# Fitting a Nanobody to the Loops and Strand of TssJ

How does a binder hold a surface that offers few obvious handles? The site studied here joins an exposed strand to loops rich in proline, glycine and alanine. Small side chains give a binder little to grip, and prolines offer flat, greasy faces but no side-chain charge. Scattered among them are a few acidic residues and a lysine, which reward a partner of opposite charge and punish a careless one.

The target is TssJ, a lipoprotein of the type VI secretion system, from Acetobacteraceae. Bacteria use this system to inject toxic proteins into neighbouring cells. The sequence may be one domain of the protein.

Target sequence: MRRRSLPALAASLAGPVLAPPSCASRPMPTRLALRVSASDDVNPDGAGMPKPIRVRILQLAGIAALSRASFFALDADPAKVLGTDLLASEDVLLGPGQAVTLEQEAKPGTLYLGVVGAFFAIESARWQAWAPVRPGARNAYVARLGTAAAAITKGET

The binder is a nanobody, numbered sequentially along its chain rather than by an antibody scheme.

Starting design: QVQLVESGGGLVQAGGSLRLSCAASGFTFSNSWMAWYRQAPGKEREWVAAIFSSGSRTRYADSVKGRFTISRDNAKNTVYLQMNSLKPEDTAVYYCNVWELVSRTSIEDYWGQGTQVTVSA

The two are predicted to dock like this:
């Protein structure tokens, strides 16, 4: 097999190799640390019994589509409803009084974190909430699923 | 396989007491949510009481609050419903219900066959 030497071109361009790596040090990953909790009286059914709730966590480039969404259209096909605003989606189930912690790197372009609860009493529930994401930083959140309301705030527990 | 067996039903005079038991097998009892429901003839099934996995949190329907007490014994895999100051309107078949999260996205829901409670005037 042929042997090829490549040293001459690299030596001639030693100047560009010595340039400061300023751009390479700027892209910081965006980190999400989210605690999601459900109250003891979360999501009562038609008989009044607290039940598990399906929670959808959304990484979003914008909130305009989410703010205008009907729950049923969003639940059926979030990609169709949210379009280019939707960067990632994850579902978890929470039982009454249960909590989970989710830690992950956000998709590039994520500016908001959305929380959607599939409440039985959907017509009277505050079923969505969102909070801003600071790119390039660690972002910590507490999301709470109450009787018929979802909420999210920045902060550790 | 999950199995739930209710017992302790019967006939009692108004003002009396009964203690229902629900013996459970086939799952990790300490990590489940358990409830009692009841259904009177010609009526929809209604929730009565719930006890959550912590064991220290209980909830009651308004119609039984102050009269009924739910409890659990994890060592015996058993849930109890202590029913005091019984009224004729408490007459129903009482069902034990268990639900558990089997994954982050999946729930299973189990029911017993029920036990009859009859409260005579």
């Amino acid at each position: 097999m042929r042997r090829r030497s490549l040293p001459a071109l690299a030596a001639s361009l030693a100047g560009p190799v010595l340039a400061p790596p300023s751009c390479a040090s700027r892209p910081m990953p965006t980190r999400l640390a989210l605690r999601v909790s459900a109250s003891d009286d979360v999501n009562p059914d038609g008989a009044g019994m607290p039940k598990p709730i399906r929670v959808r966590i959304l990484q979003l480039a914008g909130i305009a589509a989410l703010s205008r969404a009907s729950f049923f259209a969003l639940d059926a096909d979030p990609a169709k409803v949210l379009g280019t605003d939707l960067l990632a989606s994850e579902d978890v189930l929470l039982g009454p009084g249960q909590a989970v912690t989710l830690e992950q790197e956000a998709k590039p372009g994520t500016l908001y974190l959305g929380v959607v609860g599939a409440f039985f009493a959907i017509e009277s529930a505050r079923w969505q909430a969102w909070a801003p994401v600071r790119p390039g930083a660690r972002n910590a959140y507490v999301a709470r699923l109450g009787t018929a309301a979802a909420a999210i705030t920045k902060g550790e527990t | 396989q999950v199995q739930l067996v209710e017992s302790g039903g019967g006939l009692v005079q108004a003002g009396g007491s009964l203690r229902l038991s629900c013996a459970a097998s086939g799952f990790t009892f300490s990590n489940s949510w358990m409830a009692w429901y009841r259904q009177a003839p010609g009526k929809e099934r209604e929730w009565v009481a719930a006890i959550f996995s912590s064991g220290s949190r209980t909830r009651y329907a308004d119609s039984v609050k102050g009269r009924f007490t739910i409890s659990r014994d994890n060592a015996k895999n058993t849930v109890y419903l202590q029913m005091n100051s019984l009224k004729p309107e408490d007459t129903a078949v009482y069902y034990c219900n268990v639900w558990e999260l089997v994954s982050r996205t999946s729930i299973e829901d189990y029911w017993g066959q029920g036990t009859q409670v009859t409260v005579s005037a």

Everything below, structures and outcomes alike, was computed by a structure prediction model, and no experiment has tested it.

In the starting model, the binder's W33 (CDR1) lay against the target's G95, P96 and Q98. Its framework residues Y37 and W47 covered the loop around M49, its R57 (CDR2) paired with D40, and its CDR3 ran along P52 and L93. Each step below changed one or two residues of the best design so far, called the template.

## CDR3 beside the proline loop and the strand

The first step made the mutation W99->F in CDR3, and predicted affinity rose. W99 had packed against the target's K51 and P52; F99 packed against P52 and P96 instead. A smaller aromatic ring may suit the two prolines better than tryptophan's bulkier one. F99 was carried into the template.

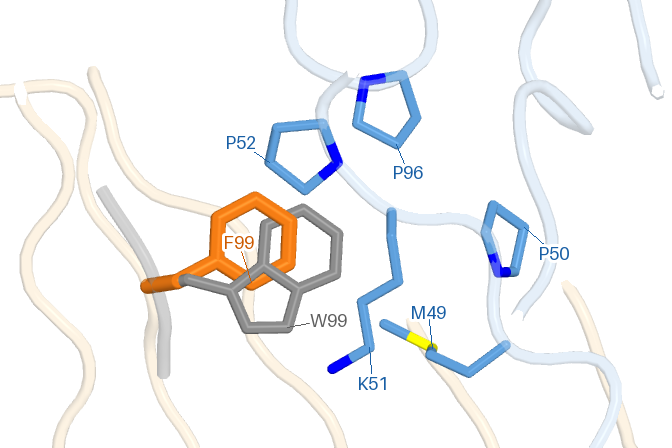
W99->F in CDR3, with the old side chain in gray, the new one in orange and the target's M49, P50, K51, P52 and P96 in blue. In every panel, a dashed line is a polar contact in that particular model; some don't hold up in repeat predictions, and the text doesn't count them.

Next came R104->E, further along CDR3, and this variant was less likely to bind, by the model. In the template, R104 formed a salt bridge with the target's E90, and its backbone hydrogen-bonded with the backbone of L93. E104 kept only slight contact with D91 and L93. The likely reason is charge: a glutamate here faces acidic residues that an arginine can attract. The template kept R104.

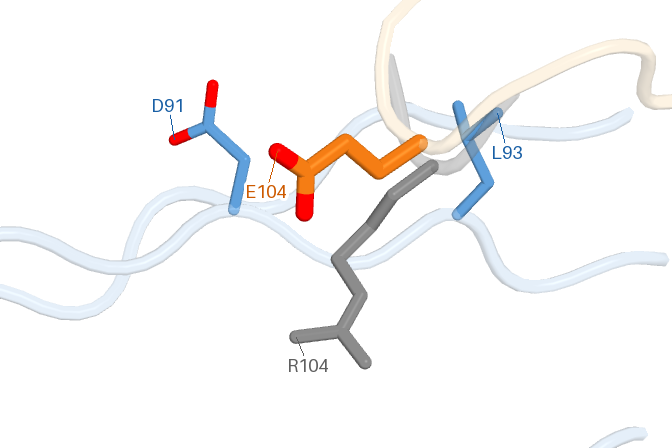
R104->E, with the old binder laid onto the new pose, near the target's D91 and L93.

The third step joined CDR2 to CDR3 with F52->W + R104->L, and it came out behind in the prediction. F52 had packed on the target's D40 and P96; W52 lost D40 but kept P96 and added a hydrogen bond to its backbone. L104 kept the backbone pairing with L93 but, being uncharged, could not keep the salt bridge with E90. Elsewhere, the binder's N97 gained a hydrogen bond to K51. The new bonds did not make up the difference, and the step cannot say which mutation cost more. The template was unchanged.

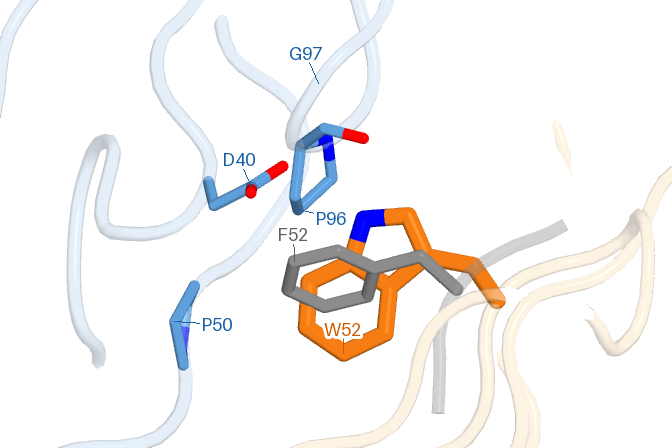
F52->W in CDR2, near the target's D40, P50, P96 and G97.

## CDR1 and the G95–P96 turn

W33->R + R57->K was tried next, and predicted affinity fell sharply. W33 had packed on the target's G95, P96 and Q98 and hydrogen-bonded to the backbone of P96, while R57 had held D40 through a salt bridge. The model found no dependable placement for the variant, so its new contacts cannot be read. Arginine lacks the broad aromatic surface that tryptophan laid over this turn, which may be part of the cause, but the two mutations were not separated. Both original residues stayed.

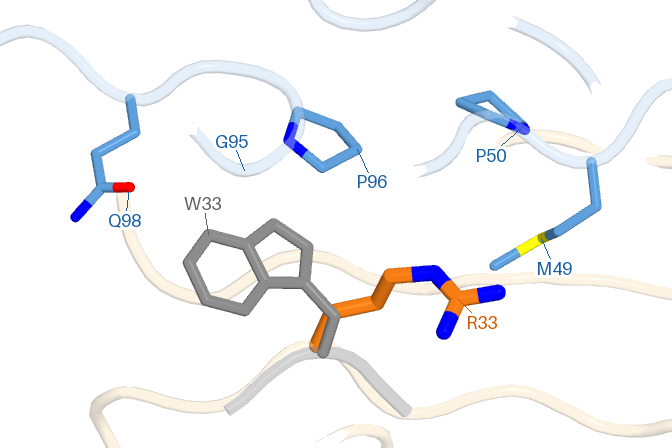
W33->R in CDR1, with the variant laid onto the earlier design's pose, near the target's M49, P50, G95, P96 and Q98.

## Aromatic positions around P96

The fifth step, F52->H + F99->L, was far less likely to bind, by the model. In the template both phenylalanines touched the target's P96, with F52 also on D40 and F99 also on P52. The variant again had no reliable pose. Both replacements reduce the greasy aromatic surface available to the prolines, a plausible reason for the loss, though not one that can be divided between them. The template stood.

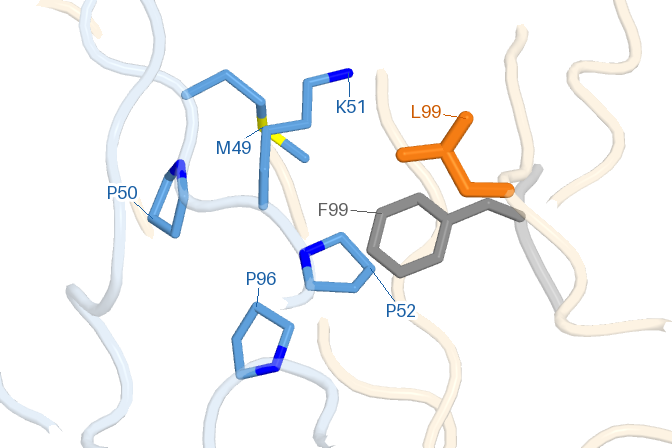
F99->L in CDR3, with the variant laid onto the earlier design's pose, near the target's M49, P50, K51, P52 and P96.

F99->L was then made alone, and predicted affinity was lower, though the drop was smaller than in the previous step. The pose was uncertain here too, so the fate of the contacts with P52 and P96 is unknown. Leucine is greasy but has no ring, which may be what this spot misses. The comparison also suggests that F52->H added to the earlier loss, although it was never tested alone. F99 remained.

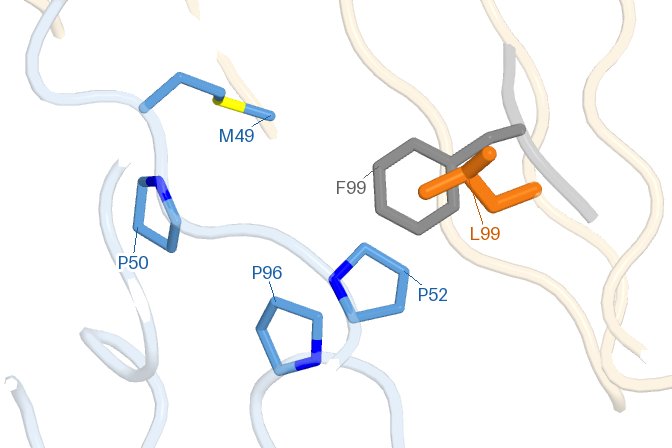
F99->L in CDR3, near the target's M49, P50, P52 and P96.

The seventh step paired the same change with a new one, F99->L + T105->K, and it too came out behind in the prediction. This time the model placed L99, which packed on the target's P52 but no longer on P96. K105, like T105 before it, only grazed D91 and L93. A lysine might have been expected to attract D91, but no salt bridge appeared, and nothing suggests that it offset the cost of L99. The template did not change.

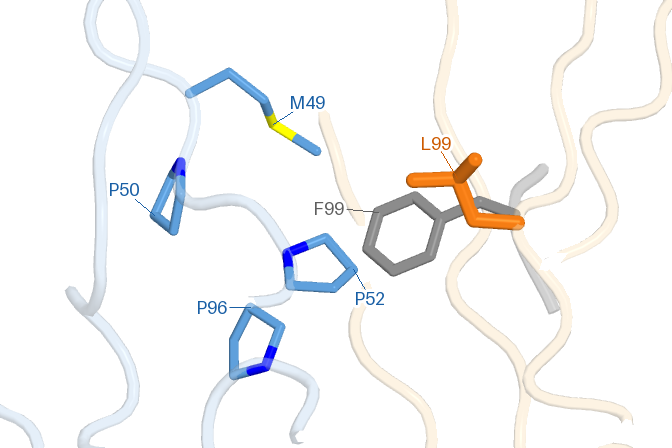
F99->L in CDR3, near the target's M49, P50, P52 and P96.

## CDR2, M49 and the acidic edge

A50->G, in CDR2, left predicted affinity about level. A50 had packed on the target's M49, whereas G50 made only fleeting contact with it; the binder's L101 meanwhile gained packing on L94. Alanine and glycine differ by a single methyl group, so a small effect is unsurprising. A50 was kept.

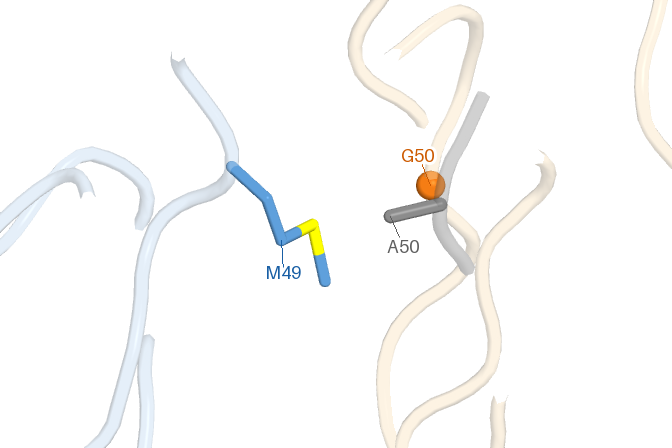
A50->G in CDR2, near the target's M49.

With R59->Q + R104->S, predicted affinity dropped by a wide margin. R59 (CDR2) had packed on the target's D41 and P50, while R104 (CDR3) had its salt bridge with E90 and its backbone pairing with L93. No trustworthy pose emerged for the variant. Two positive charges were removed from a binder facing several acidic residues, which probably hurt, but the share of each is unknown. Both arginines stayed in the template.

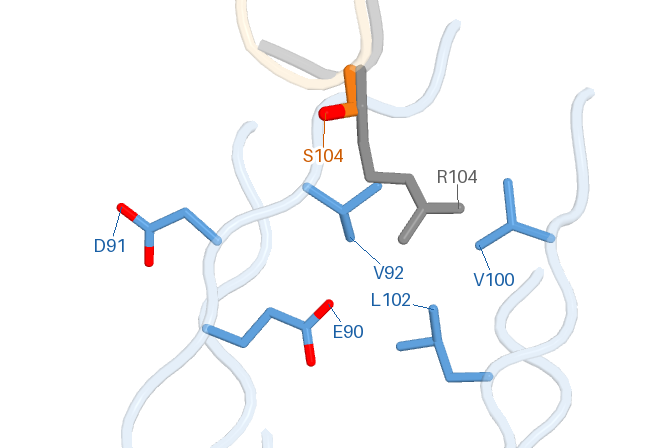
R104->S in CDR3, near the target's E90, D91, V92, V100 and L102.

The tenth step, A50->V + S54->D, came out ahead in the prediction. V50 packed on the target's M49, just as A50 had, and neither S54 nor D54 made a steady contact with the target. The listed contacts therefore do not explain the gain, and neither mutation can claim it. Both were carried into the template.

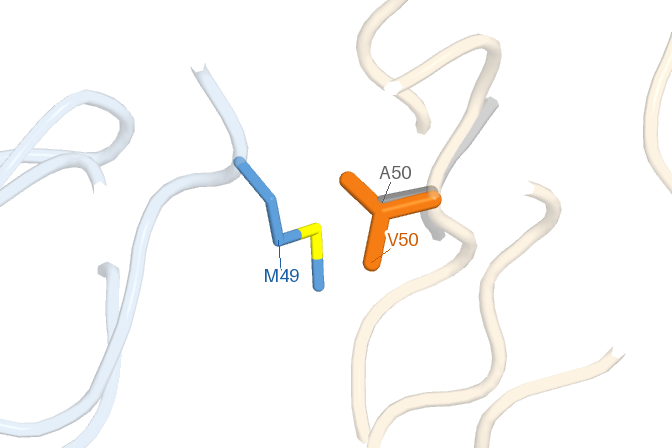
A50->V in CDR2, near the target's M49.

## The CDR1 floor under M49

A35->W + R104->L followed, and the model rated it much less likely to bind. A35 (CDR1) had packed on the target's M49, and R104 had kept its links to E90 and L93. The variant's pose was unreliable. Tryptophan is far larger than alanine and may not fit where a small side chain met M49, but the loss of R104's charge came with it, so the blame cannot be assigned. The template held.

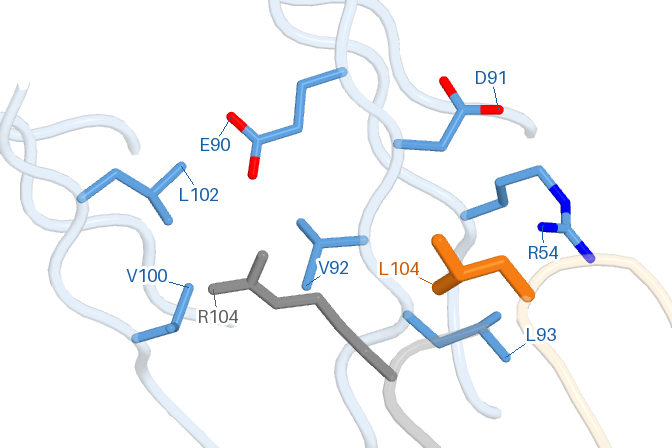
R104->L in CDR3, with the variant laid onto the earlier design's pose, near the target's R54, E90, D91, V92, L93, V100 and L102.

## The CDR2 arginines and D40

R57->Y + R59->K brought a large fall in predicted affinity. R57 had formed a salt bridge with the target's D40, and R59 had packed on the same residue. In the variant, Y57 still packed on D40 but without a salt bridge, and K59 moved its packing to P50. A neutral tyrosine cannot pair with an aspartate's charge, which fits the result, though this step alone does not isolate it. Both arginines were retained.

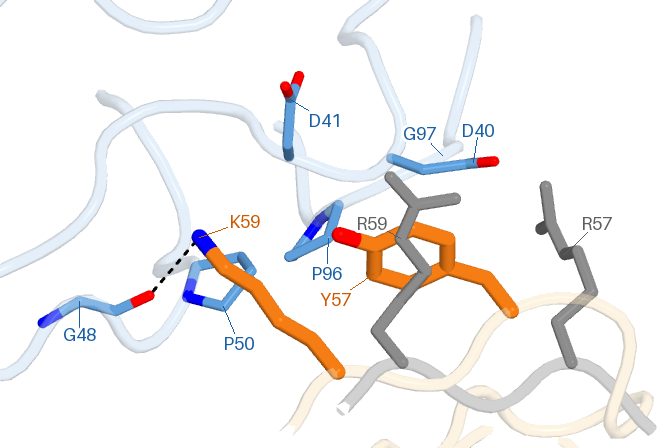
R57->Y + R59->K in CDR2, near the target's D40, D41, G48, P50, P96 and G97.

R57->Y on its own was also far less likely to bind, by the model. The template's salt bridge between R57 and the target's D40 was again the contact at stake, and this time Y57 had no confident placement. Since the single mutation was enough for a large loss, it could account for most of the previous one. The likeliest reason is still the missing positive charge opposite D40. R57 stayed.

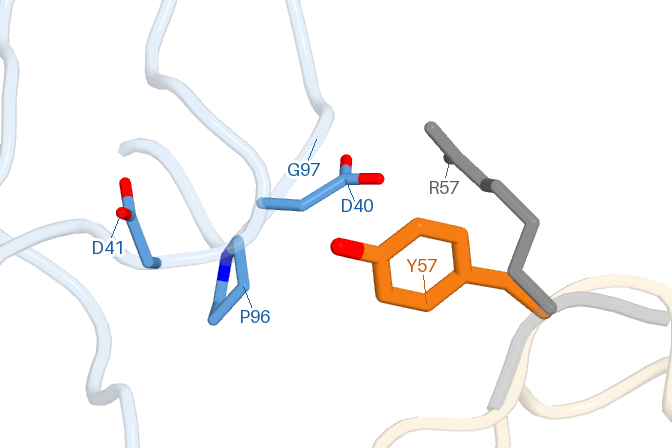
R57->Y in CDR2, with the variant laid onto the earlier design's pose, near the target's D40, D41, P96 and G97.

## CDR3 along P52, L93 and D91

F99->L + L101->I put predicted affinity far lower. In the current template F99 packed on the target's M49, K51, P52 and P96, and L101 on P52. L99 kept only P52, while I101 shifted to L93. The binder's W33 also lost its hydrogen bond to the backbone of P96. The shrinking contact at position 99 again suggests that an aromatic ring is useful there; what L101->I contributed is unclear. Neither mutation was kept.

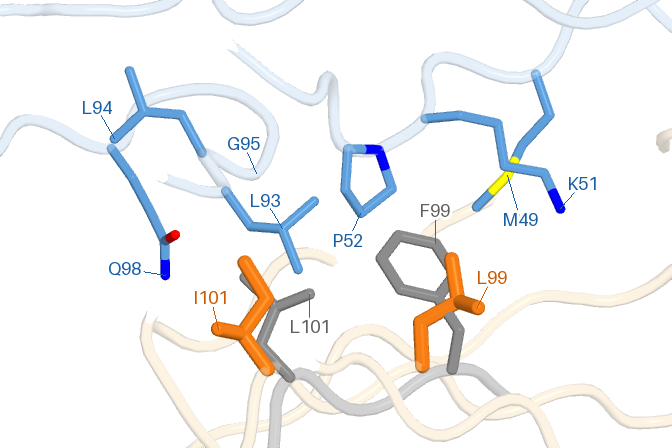
F99->L + L101->I in CDR3, near the target's M49, K51, P52, L93, L94, G95 and Q98.

The next step was T105->L + I107->Y, and predicted affinity was higher. T105 had only brushed the target's D91 and L93, whereas L105 packed on D91 and V92. I107 had packed on P52; Y107 covered both P52 and L93. More nonpolar surface along the strand probably helped, but the two mutations were not tested apart. Both entered the template.

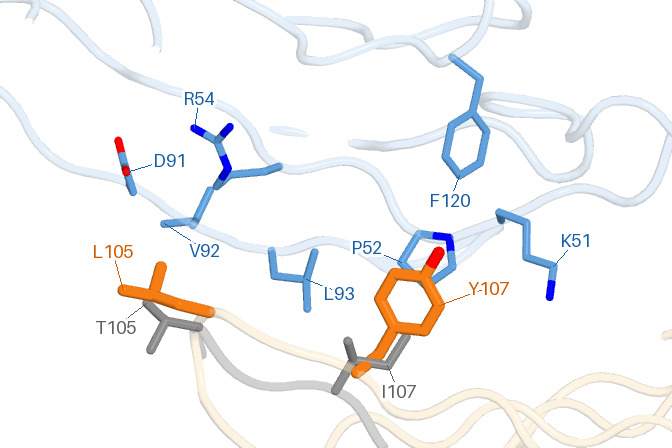
T105->L + I107->Y in CDR3, near the target's K51, P52, R54, D91, V92, L93 and F120.

V50->A + D109->E made essentially no difference to predicted affinity. A50 packed on the target's M49 as V50 had, and E109 kept D109's salt bridge with K51, as expected when one acid replaces another. The framework's Y37 also gained a hydrogen bond to K51, with no visible benefit. The template kept V50 and D109.

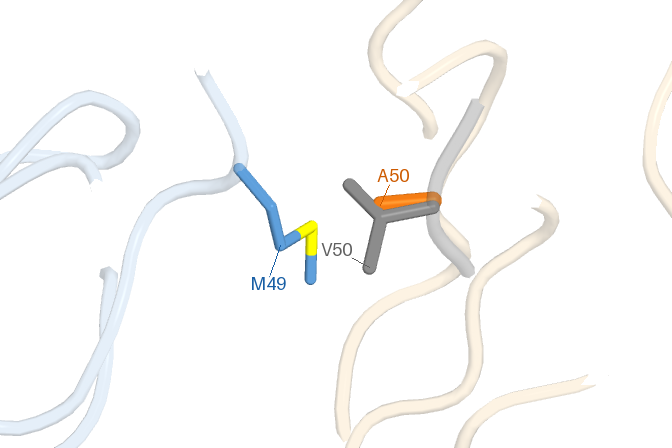
V50->A in CDR2, near the target's M49.

## The final design

The best design overall was therefore the template formed by T105->L + I107->Y. It differs from the start by W99->F, A50->V, S54->D, T105->L and I107->Y, and its predicted affinity is far higher than the starting design's.

Final design: QVQLVESGGGLVQAGGSLRLSCAASGFTFSNSWMAWYRQAPGKEREWVAVIFSDGSRTRYADSVKGRFTISRDNAKNTVYLQMNSLKPEDTAVYYCNVFELVSRLSYEDYWGQGTQVTVSA

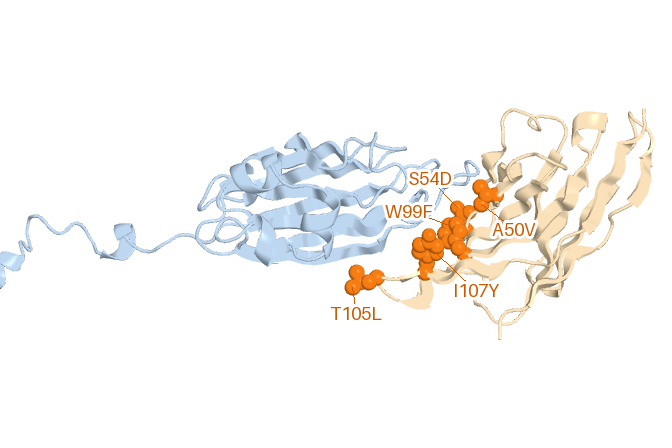
The whole final complex, with the target in pale blue, the binder in pale orange and the side chains that differ from the start as orange spheres.

## What this site wants from a binder

The predictions favor an aromatic side chain at position 99, against the target's prolines. Phenylalanine came out ahead of tryptophan, and leucine fell behind every time it was tried. Aromatic residues at 33 and 52, near P96, also look worth keeping, though their replacements were tested only alongside other mutations.

At position 57 the predictions favor arginine, opposite D40. Tyrosine alone was costly; lysine was tried only together with W33->R, so whether any positive charge would do remains open. Arginine at 59 is a sensible default on weaker evidence, because both of its replacements came with a second mutation.

At position 104, arginine outranked glutamate, leucine and serine, but only glutamate was tested alone. An acidic side chain near E90 and D91 is the clearest thing to avoid. The final model shows R104 pairing with L93 through its backbone and no longer lists the salt bridge with E90, so the role of its charge is less certain than that of R57.

Along the strand, the predictions favor leucine at 105 and tyrosine at 107 as a pair. At 109, an acid suits K51, and aspartate and glutamate looked interchangeable.

Around M49, small side chains at position 50 appear well tolerated, with little to choose between them. Tryptophan at 35 is a risk, though not a proven one. The framework's Y37 and W47 contact this loop throughout but were never varied, so the case for keeping them rests on their contacts alone.